Q: The target is the bacterial nucleoid-associated protein ENG98_00185: MPKDMRQLMQQAQQMQTELQQAQAELADKTYEGTAGGGVVKATVKGSGQLVAVSFDPSVLDPEDPEMAGDLVVAAVNQAMATAADEASSAMGGLAGGMDLGGLLG

The starting nanobody, numbered sequentially, is: QLQLVESGGGLVQPGGSLRLSCEASGFTVSSDNMSWYRQAPGKQRELVAFILVDGRFNYADSVKGRFTISRDNAKNTVYLQMNSLRPEDTAIYYCAKDIGIRRRLDLYWGKGTPVTVSS

Computed backbone of the complex, before any changes:
């Protein structure tokens, strides 16, 4: 009796550790979005954190300051949509085929 | 199937003009942001000009006032009119668009058209 309970608890602890590692890996993945034919790029993490935005200098036009802002919104939203879609696919695959390797999330 | 086919490049003397064309198939140029890039031997590819779906556009400082980007929706084609050409404009010119492929966003590139500005 105690030996069987110890094995079950060890399996549960191992599964919890693998799940936490998988969640950390998904949250730390990066995704890029672009807009304007490549003139703005945004990088986000799976956690939702915006990490970087880069510009080609040509998009920074003092006579049309709204252009850069519009493209930042588009690039960030695209990166976030990609991240959300990849998270949904990972969860769908996990739910459809249980892997004790810690892909619960 | 997506294609971008550039044409109109060639050899021209300094001060001359060329008009590059980028004919698209598999999508409508009016529905996407379009851009021109160029790459000289041994250098990184650099933006030359872009035109947005809503018609806004701009240029790299090095070509502003000399180059004009435009599109003809009836021909599904984007143009780059290059005037007052300089030897420094020598490069392979590429047409590009934004696309999301396999959840990694990348530019889709044409085959390129070479431009040589030399006396």
């Amino acid at each position: 009796m105690p030996k069987d309970m110890r094995q079950l608890m060890q399996q549960a602890q191992q599964m919890q550790t693998e799940l936490q590692q998988a969640q950390a890996e998904l949250a730390d993945k990066t995704y890029e979005g672009t807009a304007g034919g490549g003139v703005v790029k945004a990088t986000v993490k799976g956690s939702g954190q915006l990490v970087a935005v880069s510009f080609d200098p040509s998009v920074l036009d003092p006579e049309d300051p709204e252009m850069a802002g519009d493209l930042v919104v588009a690039a960030v939203n695209q990166a976030m949509a990609t991240a959300a879609d990849e998270a949904s696919s990972a969860m769908g695959g996990l739910a459809g085929g249980m892997d004790l390797g810690g892909l619960l999330g | 199937q997506l294609q971008l086919v550039e044409s109109g490049g060639g050899l021209v003397q300094p001060g001359g003009s060329l008009r590059l064309s980028c004919e698209a198939s598999g999508f409508t140029v009016s529905s996407d942001n379009m851009s021109w890039y160029r790459q000289a031997p041994g250098k990184q590819r650099e933006l030359v000009a872009f035109i947005l779906v809503d018609g806004r556009f701009n240029y790299a400082d090095s070509v502003k006032g000399r180059f004009t980007i435009s599109r003809d929706n009836a021909k599904n084609t984007v143009y780059l009119q290059m005037n007052s050409l300089r030897p420094e404009d020598t490069a392979i010119y590429y047409c590009a668009k934004d696309i999301g492929i396999r959840r990694r966003l990348d530019l889709y590139w044409g085959k390129g058209t070479p431009v040589t500005v030399s006396s």

A: All structures and binding outcomes here are computed predictions, not assay results.

Q: Following I101G/L105V, how does the binder compare with the starting design?

A: It is predicted to bind far worse. Neither CDR3 residue holds a steady target contact beforehand, and the variant has no reliable pose, so the contacts leave the loss unexplained.

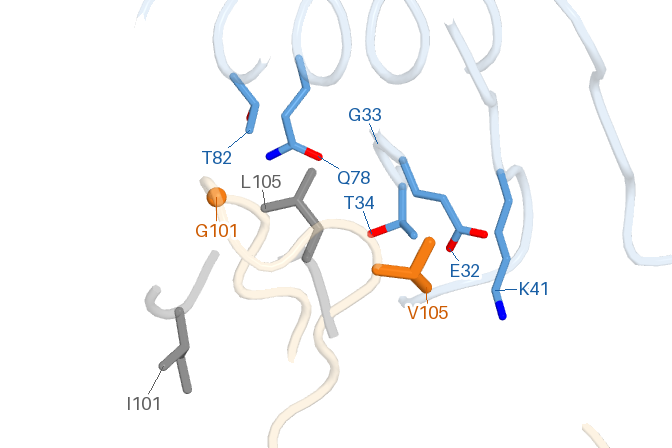
I101G/L105V overlaid on the earlier pose, with old side chains gray, new ones orange and target residues, including E32 and T82, blue. Here and below, any dashes link polar atoms that lie close in one sampled model; the description keeps to bonds found in a majority of the models.

Q: Would S35D/D98S make it bind any differently?

A: Yes, far more weakly in the prediction, with no dependable pose. Binder S35 hydrogen-bonds to the backbone of target G37, while binder D98 bonds to target T34 and the backbone of the G36–G38 glycine loop. Moving the carboxylate probably disrupts this network, though either substitution could be responsible.

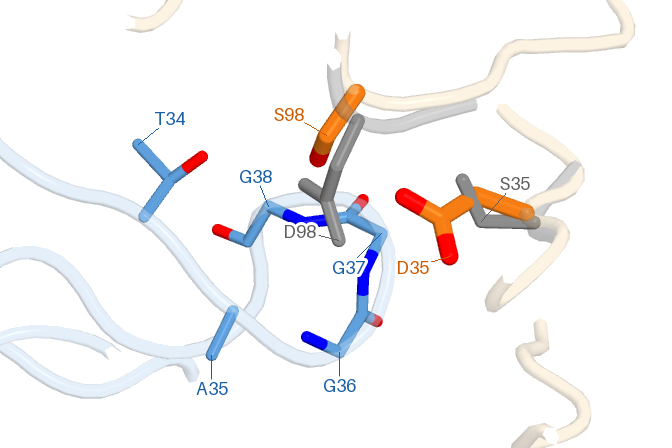
S35D/D98S on the earlier pose, beside target T34 through G38.

Q: Does binding rise after N33D/L105V?

A: Yes, predicted binding rises sharply, and this becomes the parent sequence. In CDR1, D33 keeps the asparagine's packing against target G36 and adds a hydrogen bond to its backbone. In CDR3, V105 rests against target E32, where leucine had no steady contact. Binder D98 and R103 also gain bonds to the backbones of target A35 and T30, respectively. Aspartate may suit the loop's exposed amides, but this step alone cannot divide the credit.

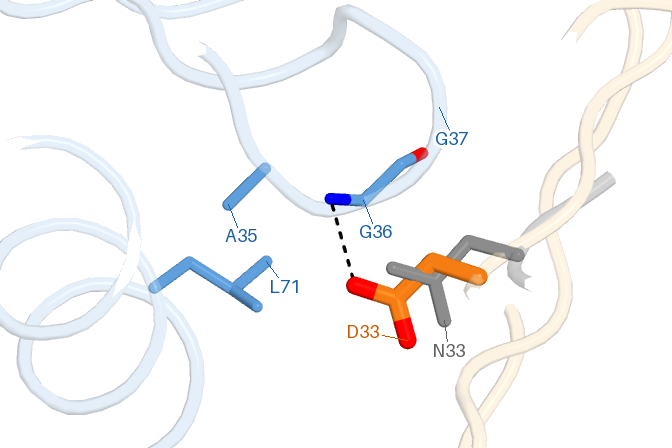
N33D with target A35, G36, G37 and L71.

Q: After F50Y, does it bind more or less avidly?

A: Less avidly, the prediction suggests. Tyrosine at this CDR2 position keeps the ring's contacts with target V39, S58, V59 and M67 and adds a bond to the S58 backbone, but binder D98 loses its bond to target A35. Accommodating a hydroxyl in this largely nonpolar patch may cost more than the new bond returns.

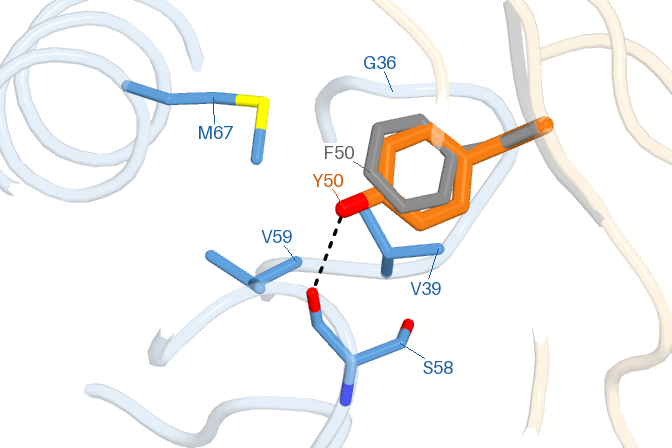
F50Y with target V39, S58, V59 and M67.

Q: How does F50K compare with the parent sequence?

A: It is expected to bind far worse, and no convincing pose emerges. A flexible, charged lysine is probably a poor replacement for a ring lying against the target's valines and methionine.

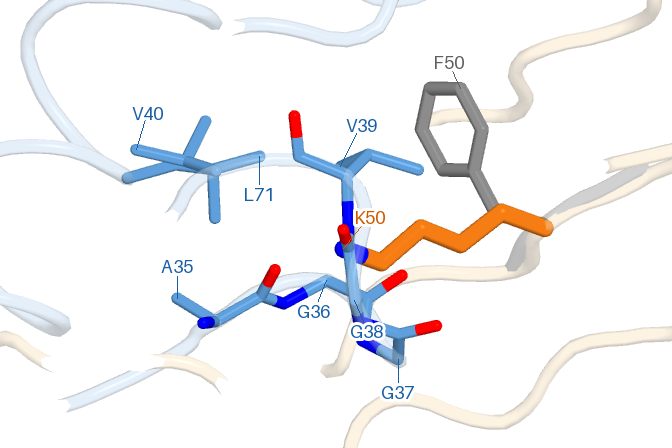
F50K on the earlier pose, near target G36, V39 and L71.

Q: Would N58F/K97R change binding?

A: Yes, it is predicted to weaken greatly, leaving the pose uncertain. The binder's CDR2 residue N58 hydrogen-bonds to the backbone of target S58, which a phenylalanine side chain cannot do. Binder K97 only grazes target G37, but arginine's effect there cannot be separated out.

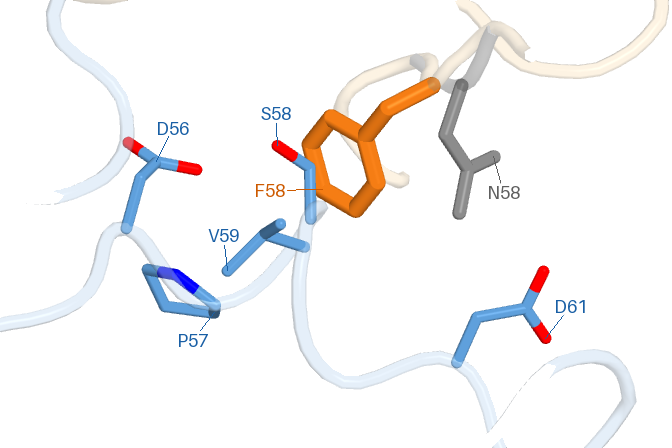
N58F on the earlier pose, near target D56, S58 and D61.

Q: Does binding increase with S35T/R56Q?

A: No, computed binding falls steeply, without a trustworthy pose. R56 in CDR2 forms salt bridges with target D64 and D70 and lies against M67, and glutamine lacks its charge. Threonine adds a methyl group where binder S35 meets target G37, so crowding may contribute too.

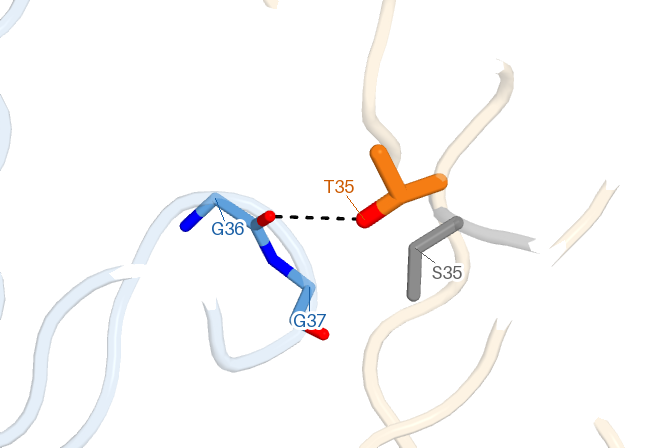
S35T with target G36 and G37.

Q: Is binding more or less avid after R56Y/I99Q?

A: Much less avid, by prediction, and the pose is unresolved. I99 in CDR3 only brushes target T34 and Q78. Losing the charge of binder R56 beside the acidic patch seems the likelier cause, although it is not isolated.

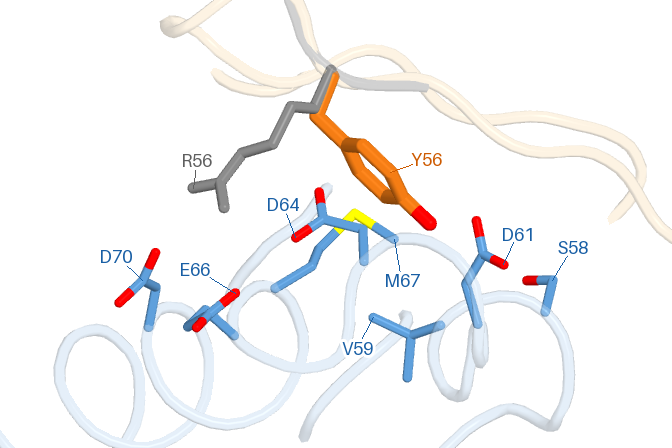
R56Y on the earlier pose, near target D64, M67 and D70.

Q: Following F50L, how does the binder compare with the parent sequence?

A: It binds far worse in the model. Leucine touches target V39 and G36 but gives up S58, V59 and M67. Binder R56 also loses its bridge to target D64, and binder N58 its bond to target S58. Taken with tyrosine and lysine, this suggests the site needs a large, wholly nonpolar ring.

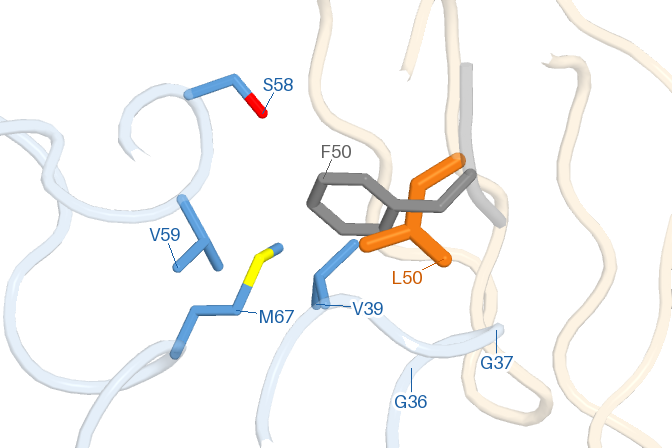
F50L with target G36, V39, V59 and M67.

Q: Would R56F/G100Y leave binding any different?

A: Yes, much weaker as computed, with no reliable placement. Phenylalanine cannot replace the salt bridges of binder R56. G100 in CDR3 bonds through its backbone to target T82, an approach that bulky tyrosine might obstruct. Either could explain the drop.

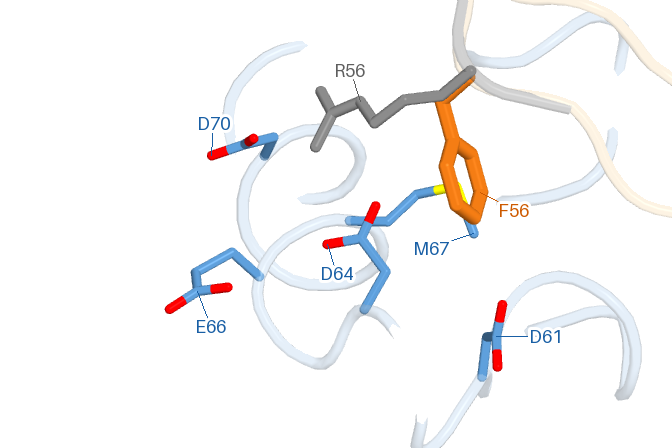
R56F on the earlier pose, near target D64, M67 and D70.

Q: Does binding rise after I101G alone?

A: Yes, it is predicted to rise, and the parent sequence now carries N33D/I101G/L105V. Isoleucine barely reaches target T82, whereas glycine bonds to it through the backbone, perhaps because CDR3 can bend more freely. This design differs from the first step's variant only by N33D, so binder D33 appears decisive in this background.

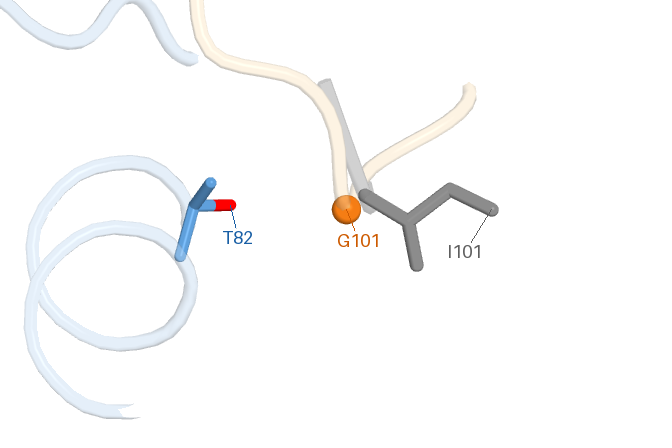
I101G with target T82.

Q: After S35Y/G101Y, does it bind more or less avidly?

A: Far less avidly, the model suggests, and no pose is convincing. Binder S35 bonds to target G37, and binder G101 to target T82. Large rings could block either close approach.

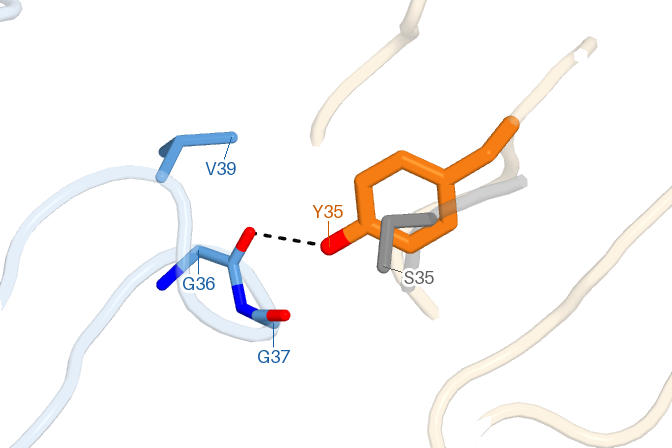
S35Y with target G36, G37 and V39.

Q: How does L107N compare with the parent sequence?

A: Its predicted binding is far worse. This CDR3 leucine lies against target G37 and G38, which asparagine scarcely reaches. Glycines leave their backbone open to packing, and a shorter, polar side chain probably covers it poorly.

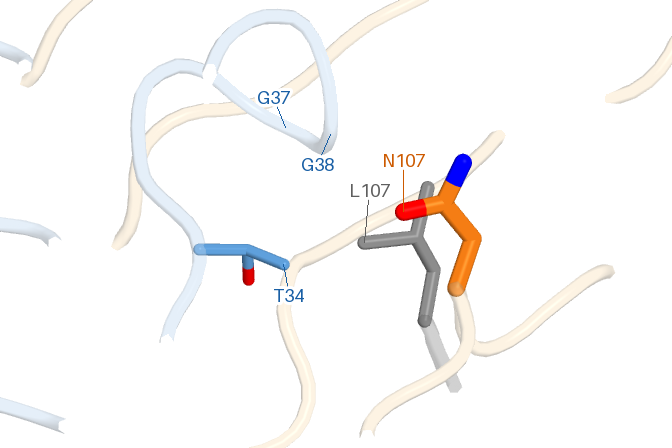
L107N with target T34, G37 and G38.

Q: Would S35L/R102N alter binding?

A: Yes, it is expected to be far weaker. Binder L35 still touches target G37 but lacks serine's hydrogen bond. In the binder's framework, Y37 loses its own bond to target G37 and L47 leaves target V39, while binder R56 loses target D64. In CDR3, N102 gains a backbone bond to target T82, which arginine only skimmed. The losses suggest that leucine displaces the glycine loop, though it is not tested alone.

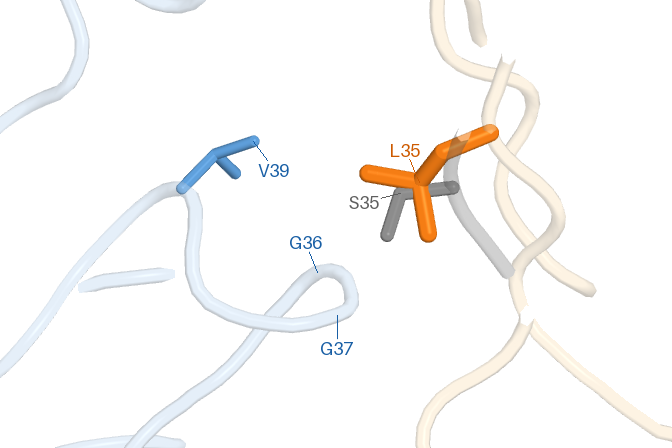
S35L with target G36, G37 and V39.

Q: Does binding go up with L52V/L107I?

A: No, it falls in the prediction. The shorter V52 in CDR2 keeps target L71 but loses M67, and binder I107 trades target G37 for T34 while keeping G38. Binder R103 loses contacts with target T30 and E86, and binder V105 its backbone bond to E32. Both substitutions stay hydrophobic, so shape probably matters at one or both sites.

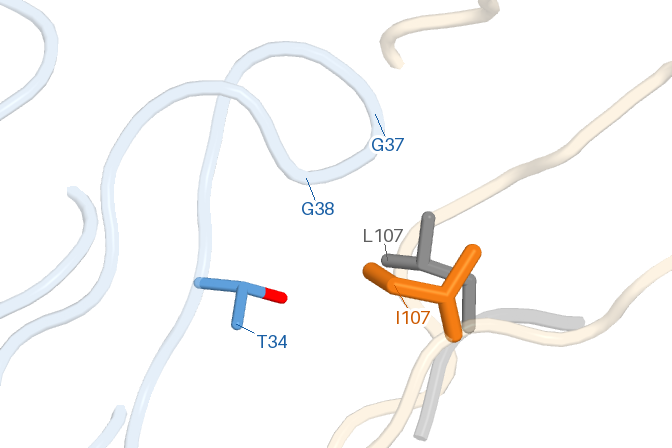
L107I with target T34, G37 and G38.

Q: Is it more or less avid after G100D?

A: Apparently neither, as predicted binding looks unchanged. Aspartate hydrogen-bonds to target Q78, which glycine hardly touched, and the backbone of binder I99 bonds there too. Binder G101 loses its bond to target T82, possibly offsetting the gains. The parent sequence stays.

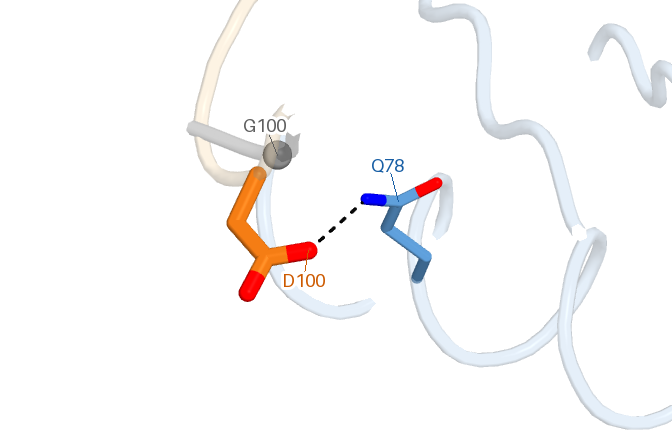
G100D with target Q78.

Q: Following R102G, how does it compare with the parent sequence?

A: It is predicted to bind comparably and is not carried forward. Arginine only grazes target E32 and T82, whereas glycine makes a backbone-to-backbone bond with E32. Binder R103 loses its equivalent bond and its packing against target E86, and binder G101 its bond to target T82. The loop seems to exchange contacts without net benefit.

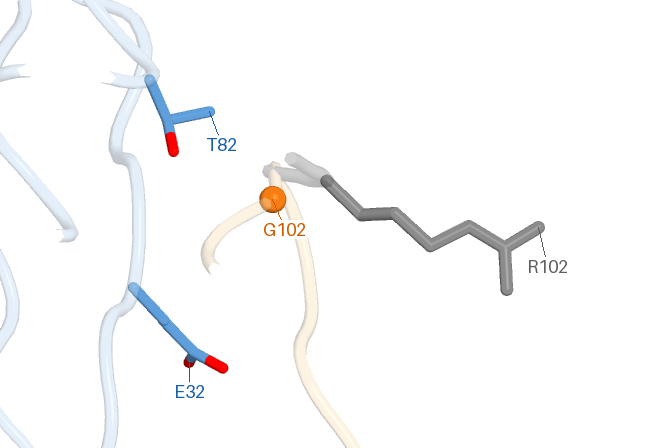
R102G with target E32 and T82.

Q: Which design ranks best overall?

A: The one carrying N33D/I101G/L105V, with a confidently modelled interface and far better predicted binding than the start: QLQLVESGGGLVQPGGSLRLSCEASGFTVSSDDMSWYRQAPGKQRELVAFILVDGRFNYADSVKGRFTISRDNAKNTVYLQMNSLRPEDTAIYYCAKDIGGRRRVDLYWGKGTPVTVSS

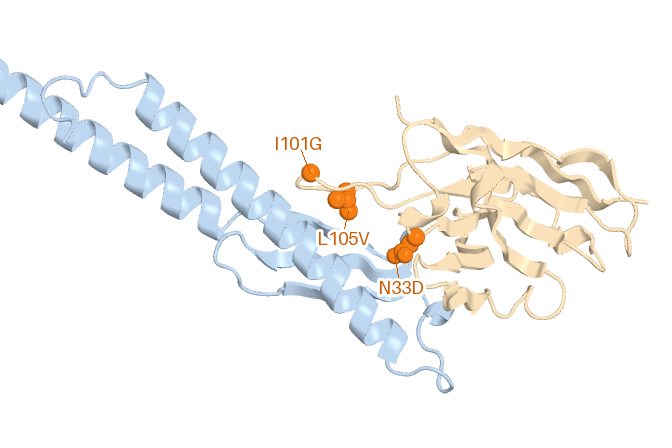
The whole final complex, with the target pale blue, the binder pale orange and the side chains changed by N33D/I101G/L105V as orange spheres.

Q: What does this target want from a binder?

A: The predictions favor a close, polar fit around the target's G36–G38 backbone. Binder D33, S35, Y37 and D98 supply the hydrogen bonds, and L107 adds nonpolar cover. Nearby, they favor phenylalanine at binder position 50 against target V39, V59 and M67, flanked by binder L47 and L52. Keeping binder R56 for target D64 and D70, and binder N58 for the S58 backbone, also looks favorable, though that evidence comes from paired substitutions. In CDR3, G101 offers its backbone to target T82, R103 through V105 lie along the target strand around E32, and positions 100 and 102 tolerate some change.

The predictions disfavor making binder position 50 smaller, charged or more polar, or putting a short polar residue at 107. Every variant that enlarges binder S35 or removes the charge of R56 also fares badly. An added hydrogen bond is no guarantee of better predicted binding when existing contacts are lost along the way.